Researcher: A phenylalanine on a strand, just past a pair of arginines, marks this site on a DUF559 domain-containing protein from Pseudomonadota. The binder is a nanobody.

The target sequence: MPLTTNARDLRKNQTDAERLLWQHLRNRQLCGQKFRRQFPIDSFIVDFVCLEVKLIVELDGGQHAKQIEYDEKRTEQLQKRGFKVIRFWNNDVLQNNAGVLESIRQEILNKG

The starting nanobody: EVQLVESGGGLVQAGGSLRLSCVASGITIRDNVMAWYRQPPGNERDWVATIYEEYTDYADSVKGRFTVSRDNAKNTLYLQMNSLEPEDTATYYCWDFDNEIWGQGTLVTVSS

Computed backbone of the complex, before any changes:
């Protein structure tokens, strides 16, 4: 049984924006920090996390207005665990990837 | 070659216990974020537990019944499963968040 099929199904369901950002976060490419993707914390699965600096990066799609209340509760619970949560629109990642990466870099430097 | 190999699955009656093992080769798991996932028949793969250094975290459905641990000398990840229920029936996989690799899985069947 191909376990790679299940892992690839999980990665196949990721958005194009998640894949693009991961290409720049993986392998300690940003400030030497280790990011991990699709990381479970309590009842939530976060898009990206850097455990060393307790930074969570979330990518939001076009349904943000329908989930504002859920997102605020999710953020509050993650903040109680000591994480800072920053969010970017998928379109910003795809159309202004450099700006998104610079924002993430600044957050890492501010916490470090 | 990096491999994760699970073992310890089998048929057990409800209320029983099993201990799963995941032996890693080609990598050292001590510094990695390791996790257990499970895939119930006909369903998607669900997160079960995570371990990183002293940090452990569990899905609500298994808290108090399952314990994740590791033996760094044996390069082995463990999942102790107590008070098993039929809903725990699944193929259990170990996952390495740092190398993004799955094990082959071990089947656990809990009969009533």
């Amino acid at each position: 049984m191909p376990l790679t099929t299940n892992a690839r199904d999980l990665r196949k369901n990721q958005t194009d924006a998640e894949r693009l950002l991961w290409q720049h976060l993986r392998n300690r490419q940003l400030c030497g920090q280790k990011f991990r993707r699709q990381f479970p914390i309590d009842s939530f699965i976060v898009d990206f996390v850097c455990l060393e600096v307790k930074l969570i990066v979330e990518l939001d799609g076009g349904q943000h207005a329908k989930q504002i209340e859920y997102d605020e509760k999710r953020t509050e619970q993650l903040q109680k665990r000591g994480f800072k949560v920053i969010r970017f629109w998928n379109n910003d990642v795809l159309q202004n990837n450099a700006g998104v990466l610079e924002s993430i870099r600044q957050e890492i430097l501010n916490k470090g | 070659e990096v491999q994760l190999v699970e073992s310890g699955g089998g048929l057990v009656q409800a209320g029983g216990s099993l201990r799963l093992s995941c032996v890693a080769s080609g990598i050292t798991i001590r510094d990695n974020v390791m996790a257990w996932y499970r895939q119930p028949p006909g369903n998607e793969r669900d997160w079960v537990a995570t371990i990183y250094e002293e940090y452990t975290d569990y899905a609500d459905s298994v808290k108090g019944r399952f314990t994740v641990s590791r033996d760094n000398a044996k390069n082995t990840l463990y999942l102790q499963m107590n008070s098993l229920e039929p809903e725990d029936t699944a193929t259990y996989y170990c996952w390495d968040f740092d190398n993004e690799i799955w094990g082959q899985g071990t089947l656990v069947t809990v009969s009533s």

How do they meet?

Modeller: The structures and all effects on binding here come from computation, with no experiment behind them. Numbering runs sequentially along each chain, not by an antibody scheme.

That phenylalanine is target Phe39. Binder Val33 in CDR1, Thr50 in CDR2 and Phe97 in CDR3 gather around it, with Val33 also touching target Arg36. Binder Phe97 and framework Trp47 rest against target Pro40, and binder Tyr52 against target Leu51. Binder Asp98 and Glu100 form salt bridges to target Arg36 and Arg37 respectively, while binder Asp57 hydrogen-bonds to the backbone of target Asp42. Every swap is in the nanobody and is compared with the running best, initially the starting design.

Researcher: What does D98W do in CDR3?

Modeller: The modelled interaction gets much weaker. The aspartate lies against target Lys34 and pairs with target Arg36, whereas the tryptophan variant cannot be placed reliably. Losing the charge and adding a bulky ring could both contribute.

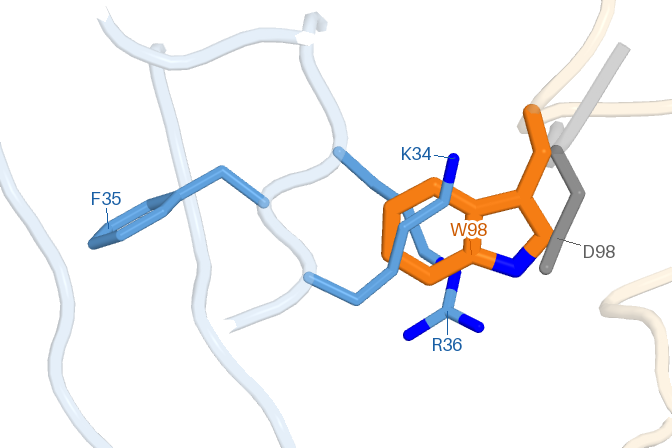
D98W overlaid on the earlier pose near target Lys34, Phe35 and Arg36, with the old side chain gray, the new one orange and target residues blue. In every panel, a dashed line is a polar contact in that particular model; some don't hold up in repeat predictions, and the text doesn't count them.

Researcher: And V33P in CDR1 together with E100G in CDR3?

Modeller: That pair is predicted to be strongly deleterious, leaving the binding geometry uncertain. Glycine cannot keep the salt bridge to target Arg37, and proline may distort the loop where valine meets target Arg36 and Phe39. Their effects cannot be separated here.

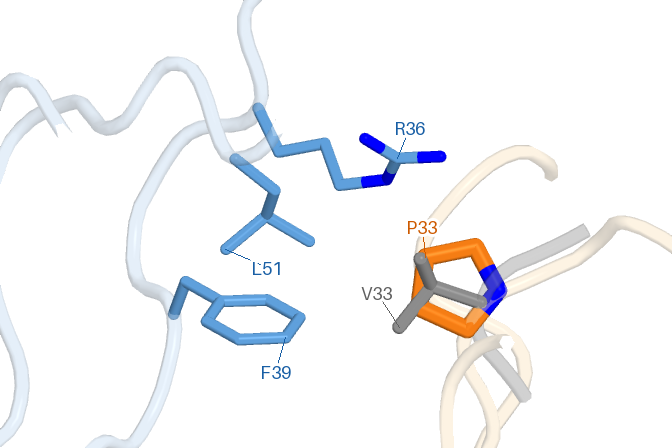
V33P with target Arg36, Phe39 and Leu51.

Researcher: What about E100V alone?

Modeller: It makes the modelled interaction far weaker, and no dependable complex emerges. Valine has neither the reach nor the charge to pair with target Arg37, which suggests that the glutamate helps anchor CDR3.

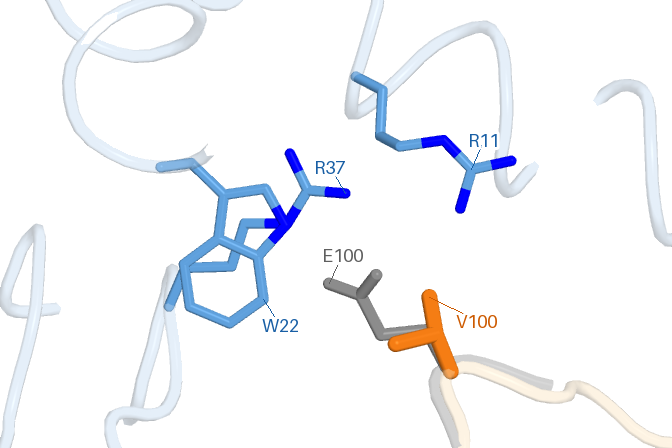
E100V overlaid on the earlier pose, with target Arg11, Trp22 and Arg37.

Researcher: How does Y52R in CDR2 fare?

Modeller: It is predicted to be highly deleterious. Tyrosine offers target Leu51 a broad nonpolar face; with arginine, the nanobody's position becomes unclear. A positive charge probably suits neither that leucine nor the basic residues of the site.

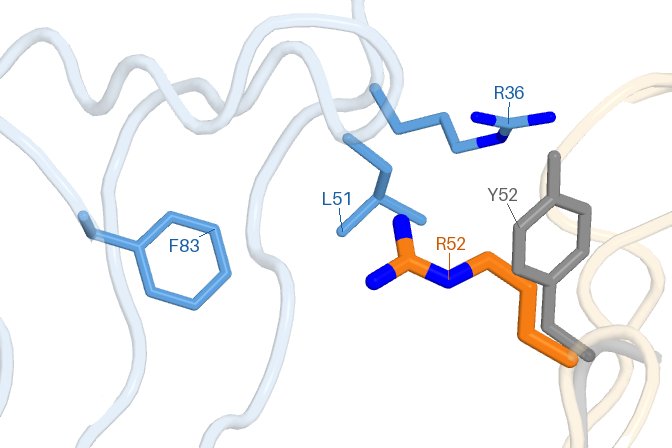
Y52R superposed on the earlier pose, with target Arg36, Leu51 and Phe83.

Researcher: And Y52F at the same position?

Modeller: The prediction is neutral, so the running best keeps tyrosine. Phenylalanine leans on target Leu51 just as tyrosine does. The ring therefore seems to do the work, with little help from the hydroxyl.

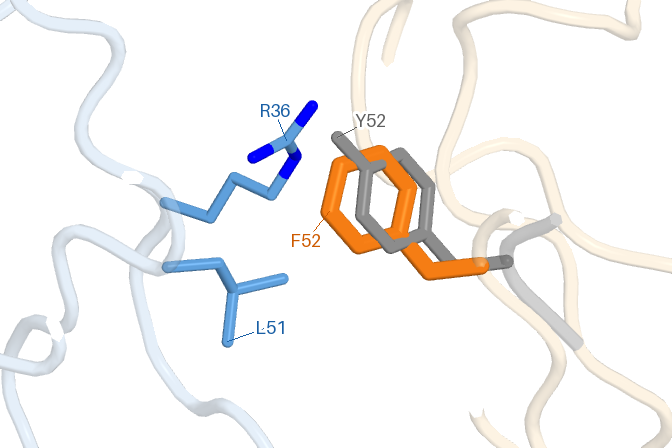
Y52F beside target Arg36 and Leu51.

Researcher: What happens with D98S?

Modeller: The modelled interaction weakens sharply, with no trustworthy arrangement of the chains. Serine is small and polar but cannot form a salt bridge to target Arg36. Since both small and large replacements suffer, the missing carboxylate is a likelier explanation than crowding alone.

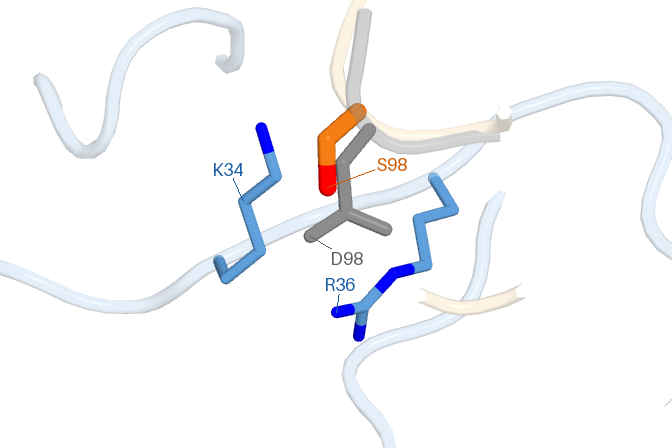
D98S overlaid on the earlier pose, with target Lys34 and Arg36.

Researcher: What about the neighbouring CDR3 swap, N99D?

Modeller: The modelled interaction gets stronger, and this variant becomes the running best. Neither asparagine nor aspartate holds a consistent contact with the target, so contacts do not explain it. Extra negative charge might favor the basic site from a distance.

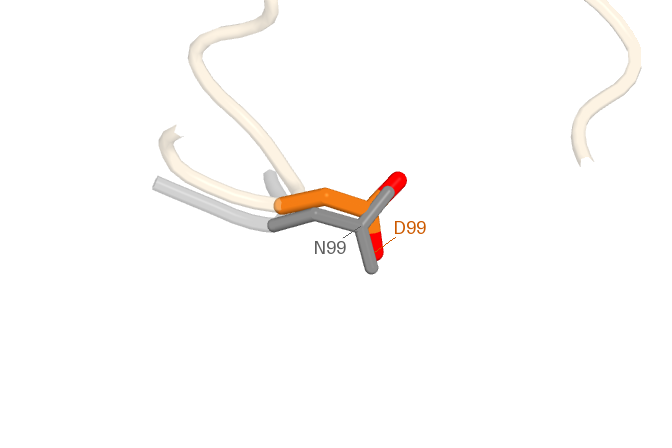
N99D, with no target residue near enough to be drawn.

Researcher: With binder Asp99 in place, what does D98W do?

Modeller: It is again predicted to be strongly deleterious, and the complex is poorly defined. In the running best, binder Asp98 touches target Lys34, makes a backbone hydrogen bond to it, and pairs with target Arg36. An acid next door apparently cannot stand in for it.

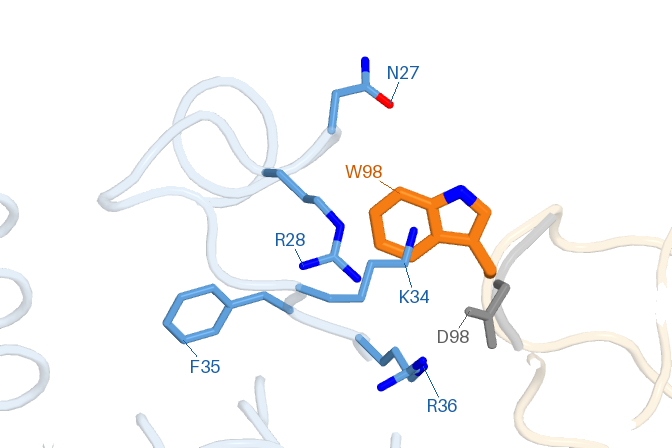
D98W superposed on the earlier pose, with target residues including Lys34, Phe35 and Arg36.

Researcher: How about F97Y in CDR3?

Modeller: The modelled interaction becomes much weaker. Phenylalanine nestles against target Arg36, Phe39 and Pro40, but the tyrosine variant has no reliable fit. The only addition is a hydroxyl, which may lack room or a hydrogen-bonding partner there. The same chemical difference hardly matters at binder position 52, so whether a swap is conservative depends on its surroundings.

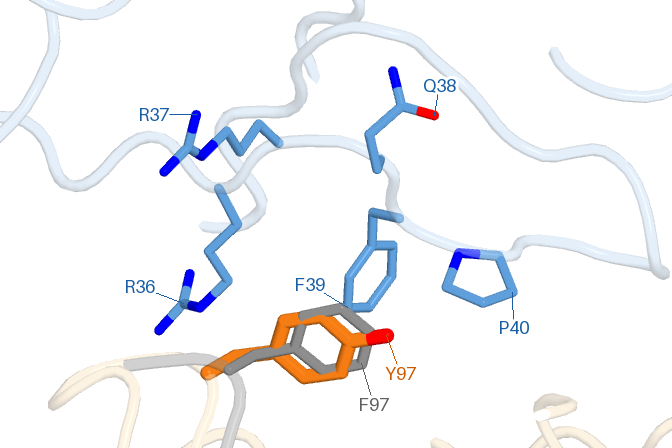
F97Y with the target stretch from Arg36 to Pro40.

Researcher: What do V33K and F97I do together?

Modeller: They are predicted to be severely deleterious, with no clear binding mode. Both original residues touch target Arg36 and Phe39. Lysine could repel that arginine, and isoleucine lacks the flat ring that also meets target Pro40, but either swap could be responsible.

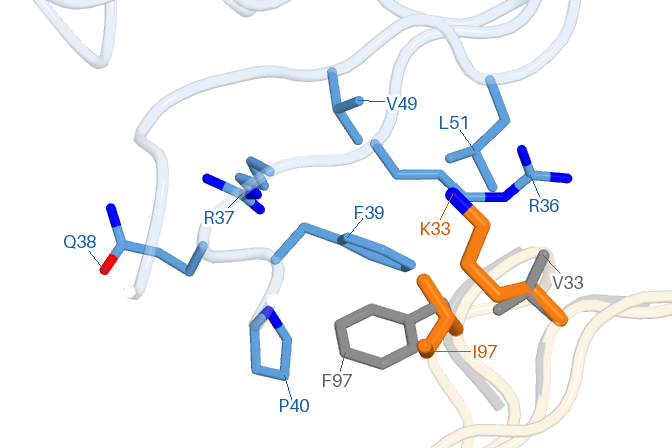
V33K and F97I overlaid on the earlier pose, with target residues including Arg36, Phe39, Pro40 and Leu51.

Researcher: And E100Q?

Modeller: The modelled interaction gets weaker. Glutamine keeps glutamate's length without its charge, and loses the salt bridge to target Arg37 with no lasting contact in its place. Binder Asp98 also loses its backbone hydrogen bond to target Lys34. A new salt bridge between binder Asp57 and target Arg81 evidently does not compensate. Alongside E100V, this points to charge mattering, with length or polarity perhaps softening the loss.

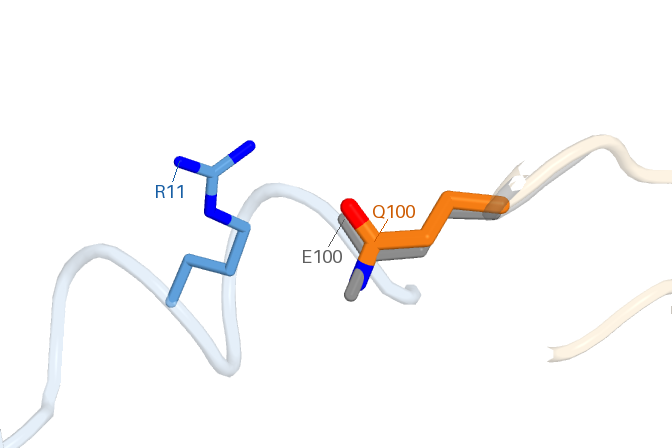
E100Q near target Arg11, with the old binder overlaid on the new pose.

Researcher: What comes of V33I with Y55R in CDR2?

Modeller: A far weaker modelled interaction, and an uncertain placement. Isoleucine adds bulk where valine meets target Arg36 and Phe39, while arginine adds charge where tyrosine only grazes target Ile41. Either might disturb the fit.

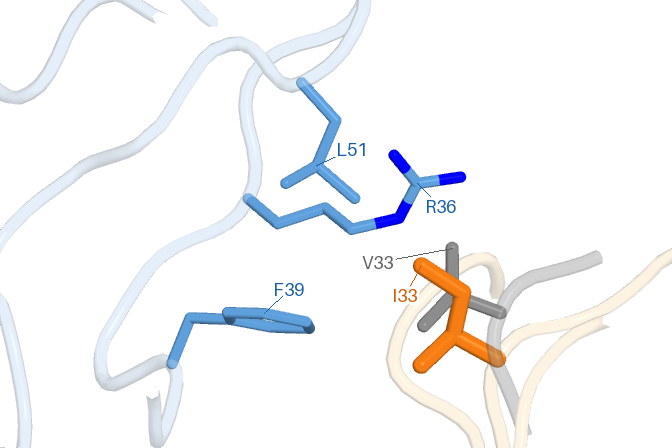
V33I with target Arg36, Phe39 and Leu51.

Researcher: What does D57L do in CDR2?

Modeller: It is predicted to be strongly deleterious. The aspartate sits near the like charge of target Asp42, which looks unfavorable, yet it also hydrogen-bonds to that residue's backbone. Leucine's side chain cannot do so, and the variant finds no convincing orientation. The polar contact probably outweighs the repulsion.

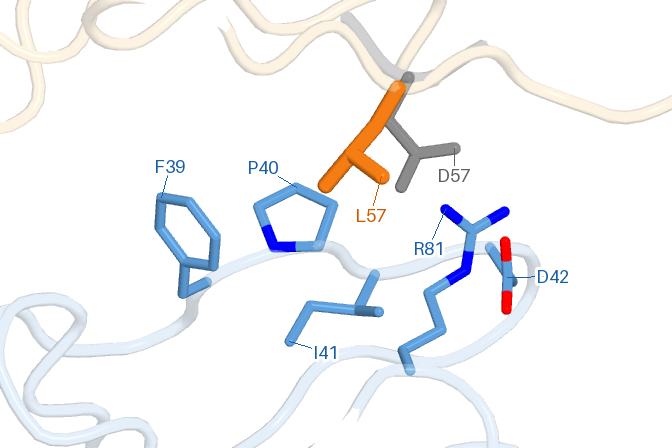
D57L with target Phe39, Pro40, Ile41, Asp42 and Arg81.

Researcher: How does V33A fare?

Modeller: This swap is predicted to be beneficial and joins N99D in the running best. Alanine touches target Arg36 and Phe39, as valine does, so the contact partners alone give no explanation. A smaller side chain may let the surfaces settle together more comfortably.

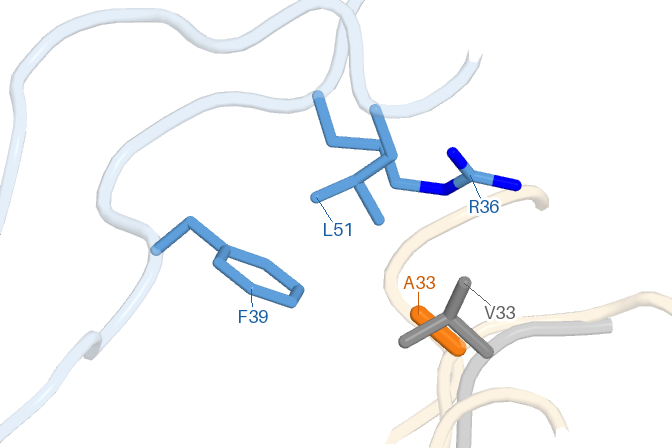
V33A beside target Arg36, Phe39 and Leu51.

Researcher: What about Y55Q combined with F97W?

Modeller: The modelled interaction gets much weaker. Tryptophan retains phenylalanine's partners, target Arg36, Phe39 and Pro40. Glutamine trades tyrosine's glancing contacts for a hydrogen bond to target Arg81, and binder Asp57 gains contact with target Ile41 and a salt bridge to target Arg81. However, binder Glu100 loses its bridge to target Arg37. Perhaps the larger ring displaces CDR3, though neither swap is isolated. New contacts need not repay the loss of an old one.

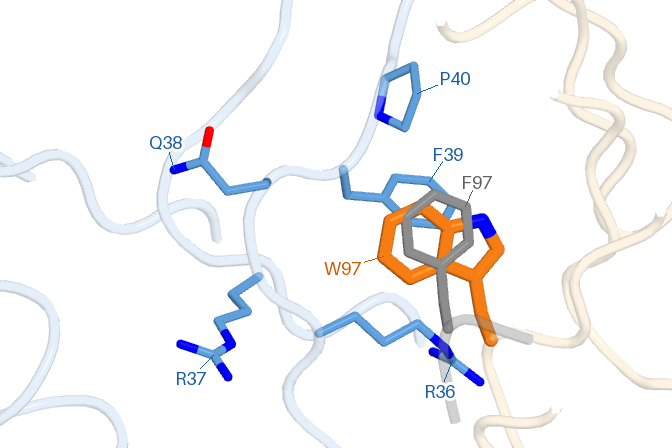
F97W with the target stretch from Arg36 to Pro40.

Researcher: And A33Y?

Modeller: The prediction is highly deleterious, with no settled docking geometry. Alanine puts just a methyl group against target Arg36 and Phe39, and a tyrosine ring probably overfills that space. This fits the preference for alanine over valine.

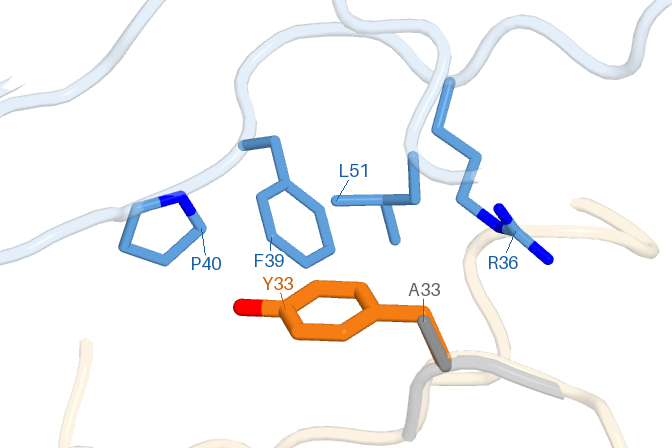
A33Y overlaid on the earlier pose, with target Arg36, Phe39, Pro40 and Leu51.

Researcher: What does D31Q do in CDR1?

Modeller: The modelled interaction is essentially unchanged, and the swap is not kept. Either residue merely brushes target Arg36, so this peripheral acid seems dispensable. The salt bridge from binder Asp57 to target Arg81 appears again, without a net gain.

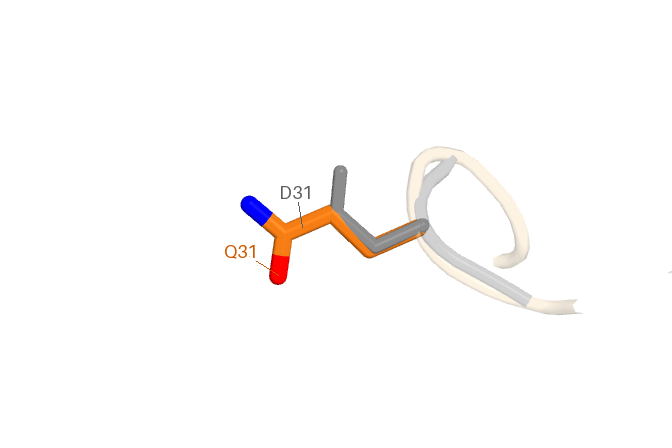
D31Q, with no target residue close enough to be shown.

Researcher: How about A33V with F97V?

Modeller: Together they are predicted to be strongly deleterious, and the bound arrangement becomes doubtful. Restoring binder Val33 alone would simply recreate the previous running best, which has a defined interface. That implicates F97V, whose short side chain probably cannot span target Arg36, Phe39 and Pro40 as the ring does.

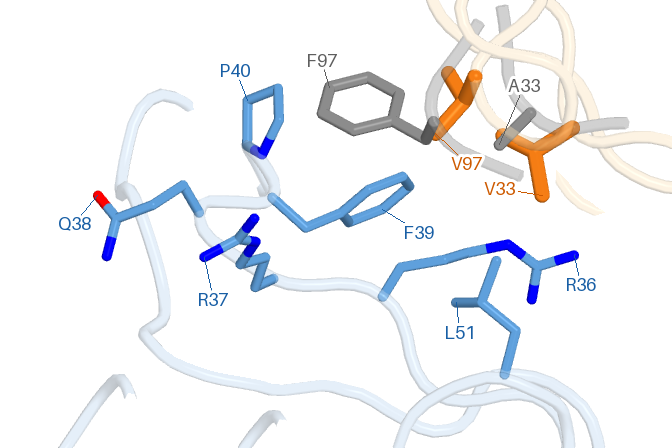
A33V and F97V with target residues including Arg36, Phe39, Pro40 and Leu51.

Researcher: What happens with E53R and Y55M, both in CDR2?

Modeller: The modelled interaction gets stronger, and both enter the running best. Tyrosine only skims target Ile41, Asp42 and Arg81, whereas methionine lies against target Phe39. Its flexible, nonpolar chain plausibly extends the cover around that ring. Binder position 53 has no persistent target contact before or after, but its contribution cannot be excluded. Binder Asp57 also gains the salt bridge to target Arg81.

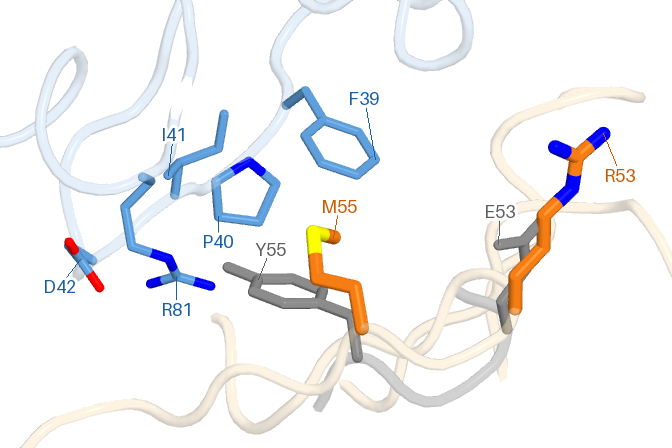
E53R and Y55M with target Phe39, Pro40, Ile41, Asp42 and Arg81.

Researcher: Which design is best overall?

Modeller: The one carrying V33A, E53R, Y55M and N99D. Its modelled interaction is far stronger than the starting design's, and its interface is predicted with confidence.

Its sequence: EVQLVESGGGLVQAGGSLRLSCVASGITIRDNAMAWYRQPPGNERDWVATIYREMTDYADSVKGRFTVSRDNAKNTLYLQMNSLEPEDTATYYCWDFDDEIWGQGTLVTVSS

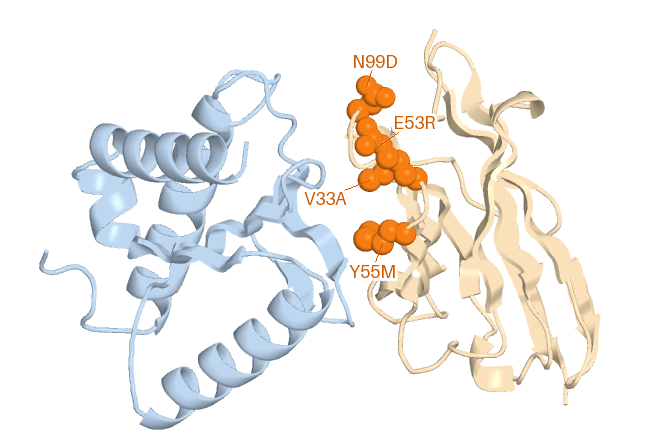
The whole final complex, with the target pale blue, the binder pale orange and side chains that differ from the start as orange spheres.

Researcher: So what does this target want from a binder?

Modeller: The predictions favor a closely fitted nonpolar patch over target Phe39 and Pro40. On the binder, that means phenylalanine at 97, a small residue such as alanine at 33, and possibly methionine at 55, whose benefit is seen only alongside Arg53. Binder Trp47 and Thr50 line the patch too, though no variant probes them. At binder position 52, either tyrosine or phenylalanine suits target Leu51.

Around the patch, the predictions favor acids: binder Asp98 for target Arg36, binder Glu100 for target Arg37, and binder Asp57 for the backbone of target Asp42. Binder Asp99 appears to help without a steady contact. The bridge to target Arg81 is a poor guide by itself, since it accompanies weaker, unchanged and stronger modelled interactions.

They argue against removing the binder's acids at 57, 98 or 100, placing a large ring at 33 or arginine at 52, and replacing Phe97, even with another aromatic residue.